# Tuning a minibinder against a SnoaL-like protein

The target, a SnoaL-like domain-containing protein: MRLHALSAFVLTSAVLMTGAPAFAQSHEALARTRIAAIAAGSVNTVLSAYAPDADLQWVGGPLDGHYDDPVELRDVWSRFADLGPLSANIAAMTIAENPAGATVTVDVTFEGKQAIPVRYVLLYRAGLLVDEIWQVNPPHAH

The starting 69-residue minibinder: MRKEIKEALREEAEKYKELKRAEGGRFSPEEREELAKKIVEELYKAFNVEDDEDIRFTMELWVARLLAQ

Predicted complex (target, then binder):
Amino acid sequence: MRLHALSAFVLTSAVLMTGAPAFAQSHEALARTRIAAIAAGSVNTVLSAYAPDADLQWVGGPLDGHYDDPVELRDVWSRFADLGPLSANIAAMTIAENPAGATVTVDVTFEGKQAIPVRYVLLYRAGLLVDEIWQVNPPHAH
Amino acid sequence: MRKEIKEALREEAEKYKELKRAEGGRFSPEEREELAKKIVEELYKAFNVEDDEDIRFTMELWVARLLAQ
Repeated sequence: MRLHALSAFVLTSAVLMTGAPAFAQSHEALARTRIAAIAAGSVNTVLSAYAPDADLQWVGGPLDGHYDDPVELRDVWSRFADLGPLSANIAAMTIAENPAGATVTVDVTFEGKQAIPVRYVLLYRAGLLVDEIWQVNPPHAH
Repeated sequence: MRKEIKEALREEAEKYKELKRAEGGRFSPEEREELAKKIVEELYKAFNVEDDEDIRFTMELWVARLLAQ
């Protein structure tokens, strides 16, 4: 008798959308969803989280700059997505929140042909992203 | 020019929000989405702007978020 059930395939349930509307998700879930969308190169999903006056400071690397316009934000995320799909490894996440909003700080590495370690800081208000800092870790000095 | 049309889009969104508030209401998500498309179409024509589909969607999303504030 040989049974090697390889596939666990899933019995998925389709989840789940019914239980947790997007604007009711925790700040941890919002940040994880965003990081997954960034790693997948899903630019429309990345942009959909923004408040109208959102601000991104990208610190280091070829995309270094200040982006505070919706077209600039689309451009920079499209250029990042051109690296192709990545995987994201979150090493740490710290959340500070109160009724006015939340700051999520994530130490995450995006893995593709090379690793891109990032300290990513996200400021949420009313469930939308109003500011973010993408700090690329510098290479080690000699 | 990009800054000018962005200011005009914001201004137009504010005009519609004031009208909606005078009626005692707020836009539903569907109303915001449709109105954002209309505002972008009208102002792109007035400014003689042509954007590709992705940039136009980006500006529509941005206007819809203005209408939600």

The target site joins a helical patch (N44, L47, S48), a loop around P52 and D53, and a second patch (D69, P70, V71, R74), with strand residues R125 and L128 to one side. The binder lays helix 3 across this surface, while helix 1 supplies salt bridges.

All structures and binding changes here are computed by a model, not measured.

## 1. R10Y and R65Q

Binder R10 forms a salt bridge with target D53. Binder R65 hydrogen-bonds to the target backbone at S48 and Y50 and touches P52 and L128. What happens when both become neutral?

Result: Predicted affinity decreases sharply, and no reliable binding arrangement emerges. Tyrosine cannot preserve the salt bridge and glutamine has less reach, so either mutation could contribute.

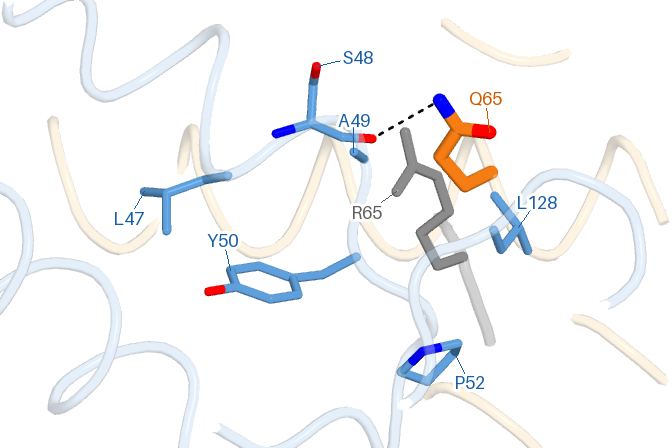
R65Q near target S48, Y50, P52 and L128, with the old side chain gray, the new one orange and target residues blue. The close-ups each come from a single predicted structure, whose polar contacts are dashed; the discussion ignores those that don't recur across predictions.

## 2. T58D, L66F and Q69R

Binder T58 rests against target P70 and R74, hydrogen-bonding to the latter, while binder L66 and Q69 touch P52. How do new charges and an aromatic ring fare here?

Result: The calculation strongly disfavors the variant and cannot place it with confidence. Putting charged aspartate against the nonpolar ring of target P70 is one possible cost.

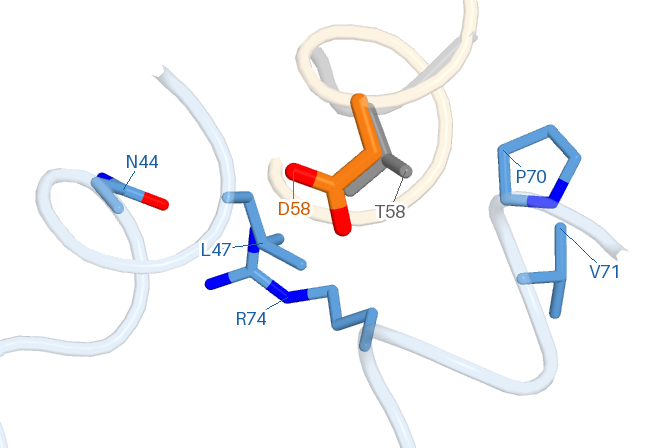
T58D, overlaid on the earlier pose, near target P70, V71 and R74.

## 3. R2Q and T58I

Binder R2 has no consistent target contact, whereas T58 meets target P70 and R74. What follows from glutamine at the first position and isoleucine at the second?

Result: A large predicted loss, with an uncertain binding position. Isoleucine is branched like threonine but has no hydroxyl, suggesting that the hydrogen bond to target R74 matters.

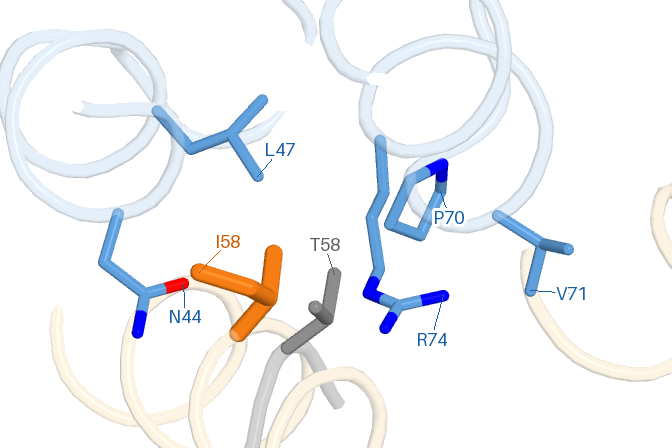
T58I beside target P70, V71 and R74.

## 4. I55L and R65A

Binder I55 lies against target V71, and R65 bonds to the target backbone at S48 and Y50. What if the first is reshaped and the second trimmed?

Result: The modelled interaction gets weaker. L55 still meets target V71, while A65 retains only P52. The lost hydrogen bonds or leucine's different fit could be responsible.

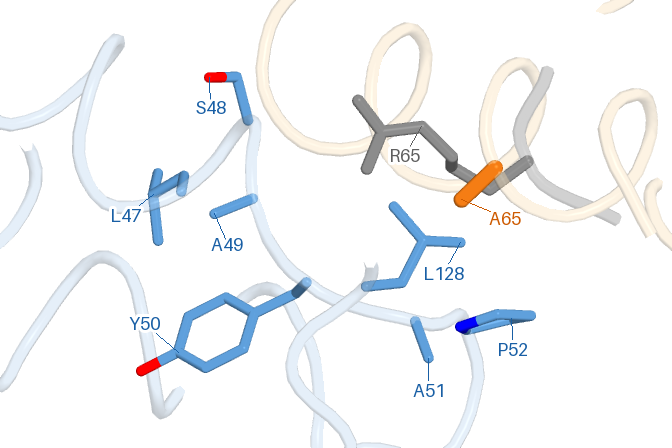
R65A near target S48, Y50, P52 and L128.

## 5. R10Y and L66F

Binder R10 pairs with target D53, and L66 sits on neighboring target P52. Does this loop suit aromatic partners at these positions?

Result: The predicted effect is strongly negative, leaving no dependable structure to inspect. Salt bridge loss and crowding at target P52 are both plausible causes.

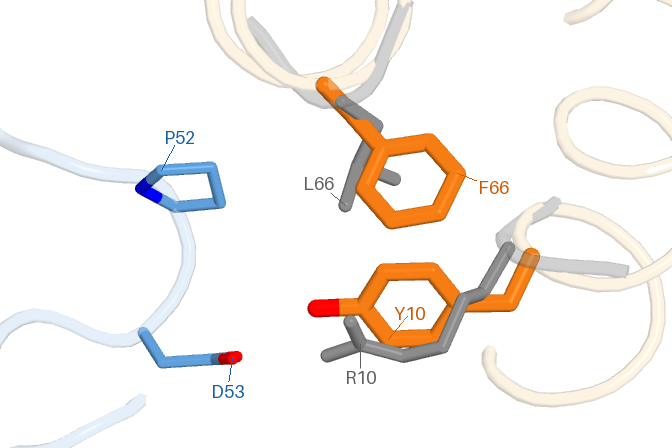
R10Y and L66F, overlaid on the earlier pose, beside target P52 and D53.

## 6. I55W and Q69F

Binder I55 contacts target V71, and the binder's last residue, Q69, contacts P52. How does the interface respond to large rings at both?

Result: Predicted affinity falls steeply, and the binder's placement is unclear. Tryptophan may be too bulky beside target V71, though its effect cannot be separated from that of Q69F.

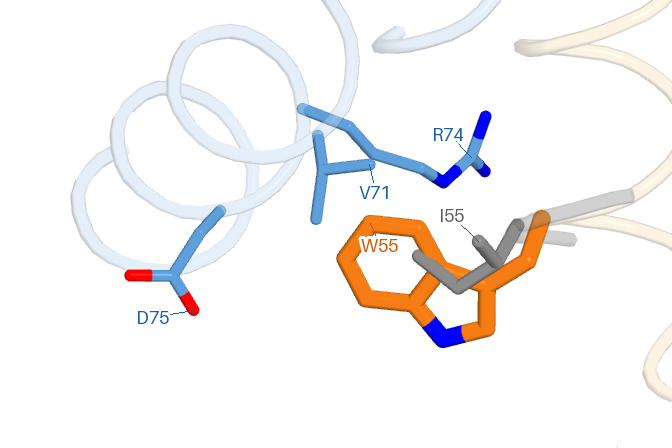
I55W near target V71, R74 and D75.

## 7. W62Y and R65A

Binder W62 spans target P52 and P70 and hydrogen-bonds to the P52 backbone. What does a smaller ring do alongside trimming R65, which bonds to target S48 and Y50?

Result: Predicted affinity increases, and this variant replaces the starting sequence as the best design so far. Y62 touches both target prolines and A65 touches P52, without the old hydrogen bonds. Binder M1 gains a backbone hydrogen bond to target D69 and contact with P70, which binder M59 leaves.

R65A also appeared in disfavored variant 4, so its partner mutation matters. Tyrosine may let the helix settle differently over the prolines.

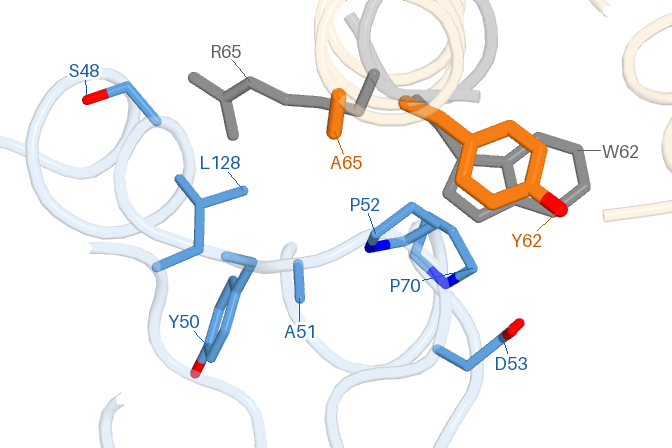
W62Y and R65A among target S48, Y50, P52 and P70.

## 8. M59F and L61F

With W62Y and R65A carried forward, binder M59 has no stable target partner, while L61 covers target L47 and S48. What does phenylalanine do at both positions?

Result: The modelled interaction gets much weaker. F59 reaches target V71 and F61 adds N44. Binder R2, K6 and A65 also gain contacts, but M1 loses target D69 and P70, and F57 loses N44. The added bulk may shift the binder into a poorer fit.

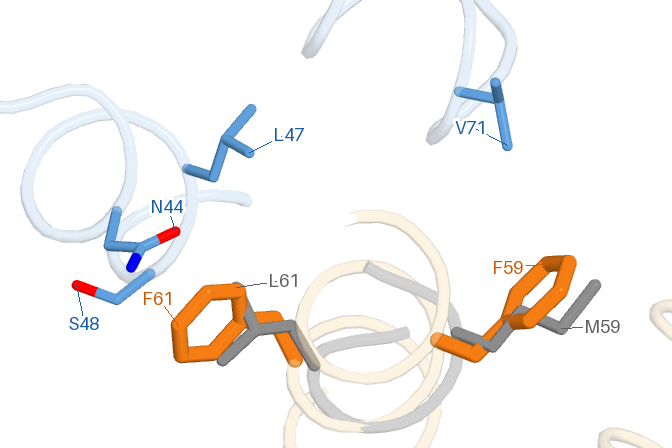
L61F and M59F near target N44, L47, S48 and V71.

## 9. R10M and F57A

Binder R10 offsets the charge of target D53, and F57 leans on target N44. What comes of removing that positive charge and that ring?

Result: The variant is heavily disfavored by the calculation, which finds no convincing arrangement. Methionine cannot form a salt bridge and alanine offers little packing surface, so both may contribute.

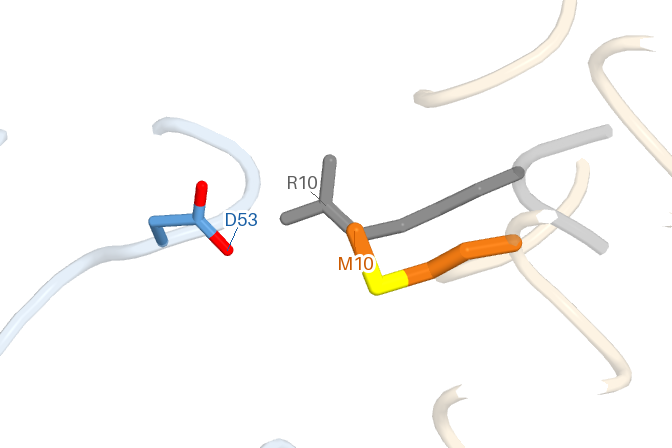
R10M beside target D53.

## 10. F57Q, E60R and L61F

Binder F57 touches target N44, E60 has no regular partner, and L61 meets target L47 and S48. What if the ring moves one helical turn along and the charge at 60 reverses?

Result: A predicted gain, and all three mutations join the best design so far. F61 covers target N44, L47 and S48, while Q57 only grazes N44 and R60 stays unengaged. Binder T58 gains target V71, and A65 gains A51.

The ring at 61 appears to take over from F57. Its presence here suggests that the trouble in variant 8 lies with M59F or with that combination of rings.

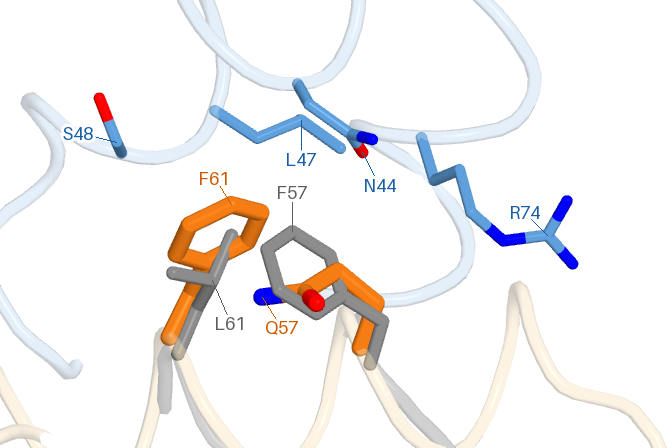
L61F and F57Q near target N44, L47 and S48.

## 11. T58W, Y62I and Q69Y

Binder T58 now touches target P70 and V71 and bonds to R74. Y62 bridges target P52 and P70, and Q69 meets P52. How does redistributing their bulk play out?

Result: Predicted affinity drops substantially, with no trustworthy pose. Tryptophan may overfill threonine's space, while isoleucine lacks a flat face to lay against the prolines.

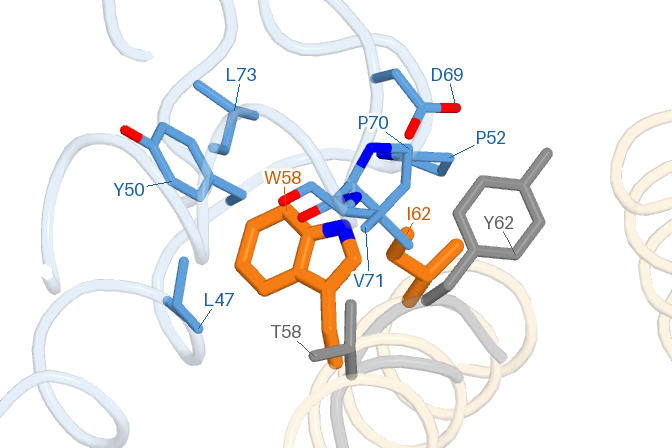
T58W and Y62I, overlaid on the earlier pose, near target P52, P70 and V71.

## 12. L43V and Q69W

Binder L43, in helix 2, makes no lasting target contact, and Q69 touches only target P52. What do a smaller residue at 43 and a terminal tryptophan bring?

Result: The predicted effect is positive, and both mutations are carried forward. W69 spreads across target A51, P52, R125 and L128. Binder K6 gains a salt bridge to target D53, while T58 loses V71. Since V43 stays out of the interface, tryptophan's broad ring is the likelier contributor, although it is not tested alone.

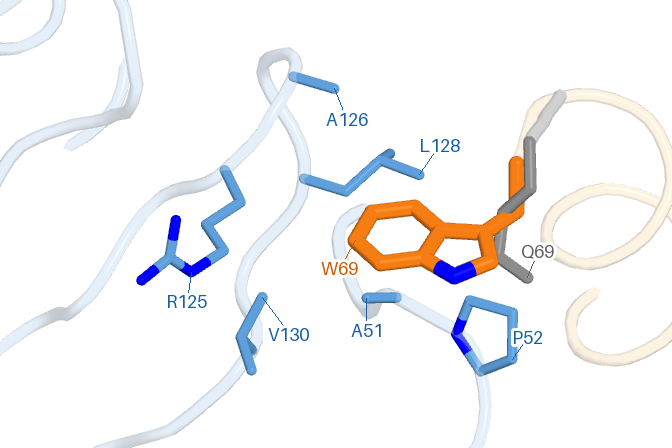
Q69W beside target A51, P52, R125 and L128.

## 13. F61T, A68W and W69M

Binder F61 covers the target's L47 patch, A68 just brushes L128, and W69 spans the surface from P52 to L128. What if 61 shrinks and the tryptophan moves back one position?

Result: The predicted loss is large. W68 hydrogen-bonds to the target A126 backbone and contacts L128, but T61 keeps only S48, and M69 only P52 and L128. The new bond apparently cannot repay the lost packing.

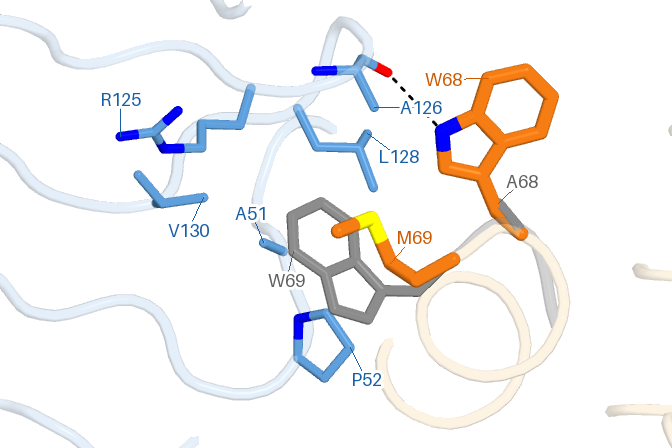
W69M and A68W near target P52, R125, A126 and L128.

## 14. R10F, M59L and W69F

Binder R10 pairs with target D53, M59 skims P70 and V71, and W69 covers A51, P52, R125 and L128. How do these nonpolar replacements compare?

Result: Predicted affinity decreases. Neither F10 nor F69 holds a target contact, and L59 only grazes V71, though binder T58 gains packing against R74. The missing salt bridge and smaller terminal ring probably both count.

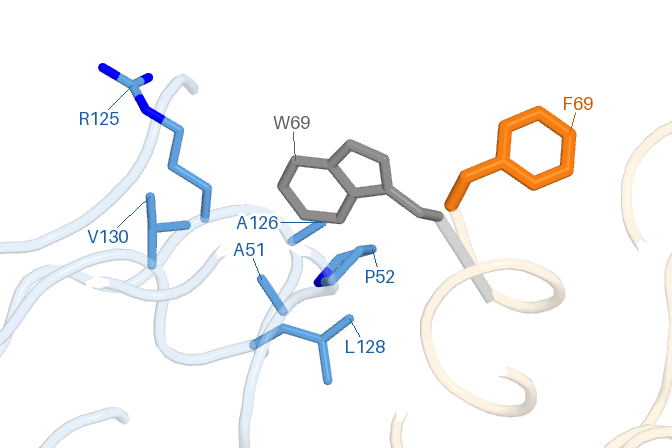
W69F near target A51, P52, R125 and L128.

## 15. D54I and W69R

Binder D54 holds target R74 through a salt bridge, packing and a backbone hydrogen bond. W69 lies on the target patch containing R125. What happens when the acid becomes hydrophobic and the ring gives way to a positive charge?

Result: The modelled interaction weakens greatly, and the binding geometry is unresolved. Isoleucine cannot pair with the charge of target R74, and R69 may be repelled by target R125.

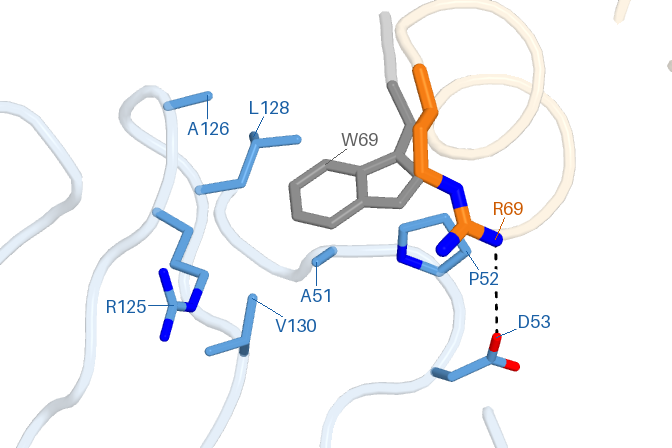
W69R near target P52, D53, R125 and L128.

## 16. R10M and F61N

Binder R10 bridges to target D53, and F61 rests on target N44, L47 and S48. What is the effect of making the first nonpolar and the second small and polar?

Result: The calculation strongly disfavors the pair. M10 loses target D53, and N61 scarcely reaches its patch. At target R74, binder T58 gains packing but D54 loses its backbone hydrogen bond. Losing both charge pairing and ring coverage likely explains the decline.

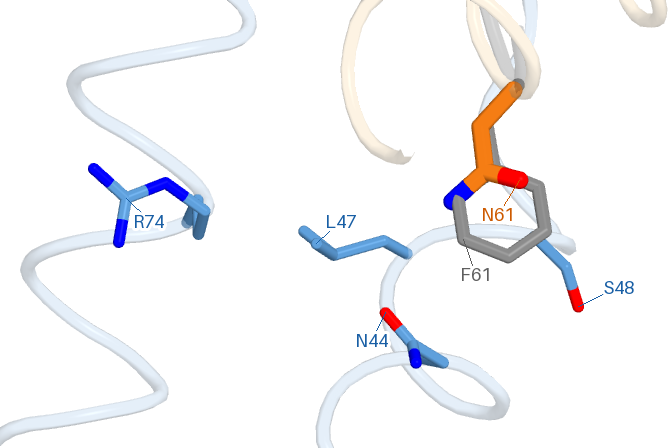
F61N beside target N44, L47 and S48.

## The final design

Variant 12 is the best overall, with predicted binding far stronger than at the start and a confidently modelled interface. It carries L43V, F57Q, E60R, L61F, W62Y, R65A and Q69W.

Its sequence: MRKEIKEALREEAEKYKELKRAEGGRFSPEEREELAKKIVEEVYKAFNVEDDEDIRQTMRFYVAALLAW

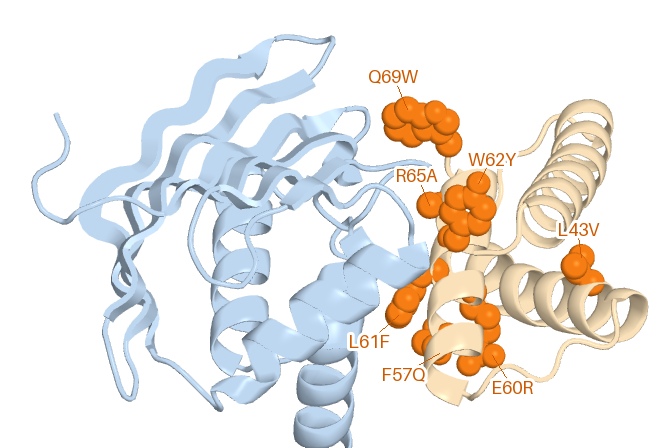
The final complex, with the target pale blue, the binder pale orange and side chains that differ from the start as orange spheres.

## What this target wants

The predictions favor aromatic side chains at particular places along helix 3 and its end: F61 over target N44, L47 and S48, Y62 across P52 and P70, and W69 over A51, P52, R125 and L128. Smaller nonpolar binder residues fill in, with I55 on target V71, and A65 and L66 on P52. In this setting, the original hydrogen bonds from binder positions 62 and 65 are dispensable.

They also favor keeping polar anchors: binder K6 and R10 opposite target D53, and acidic D54 with small, hydroxyl-bearing T58 opposite target R74.

The calculations argue against replacing binder R10, D54 or T58, shrinking F61 or W69, or adding large rings at 55, 59 or 66. Because every variant combines mutations, these preferences at individual positions remain inferences.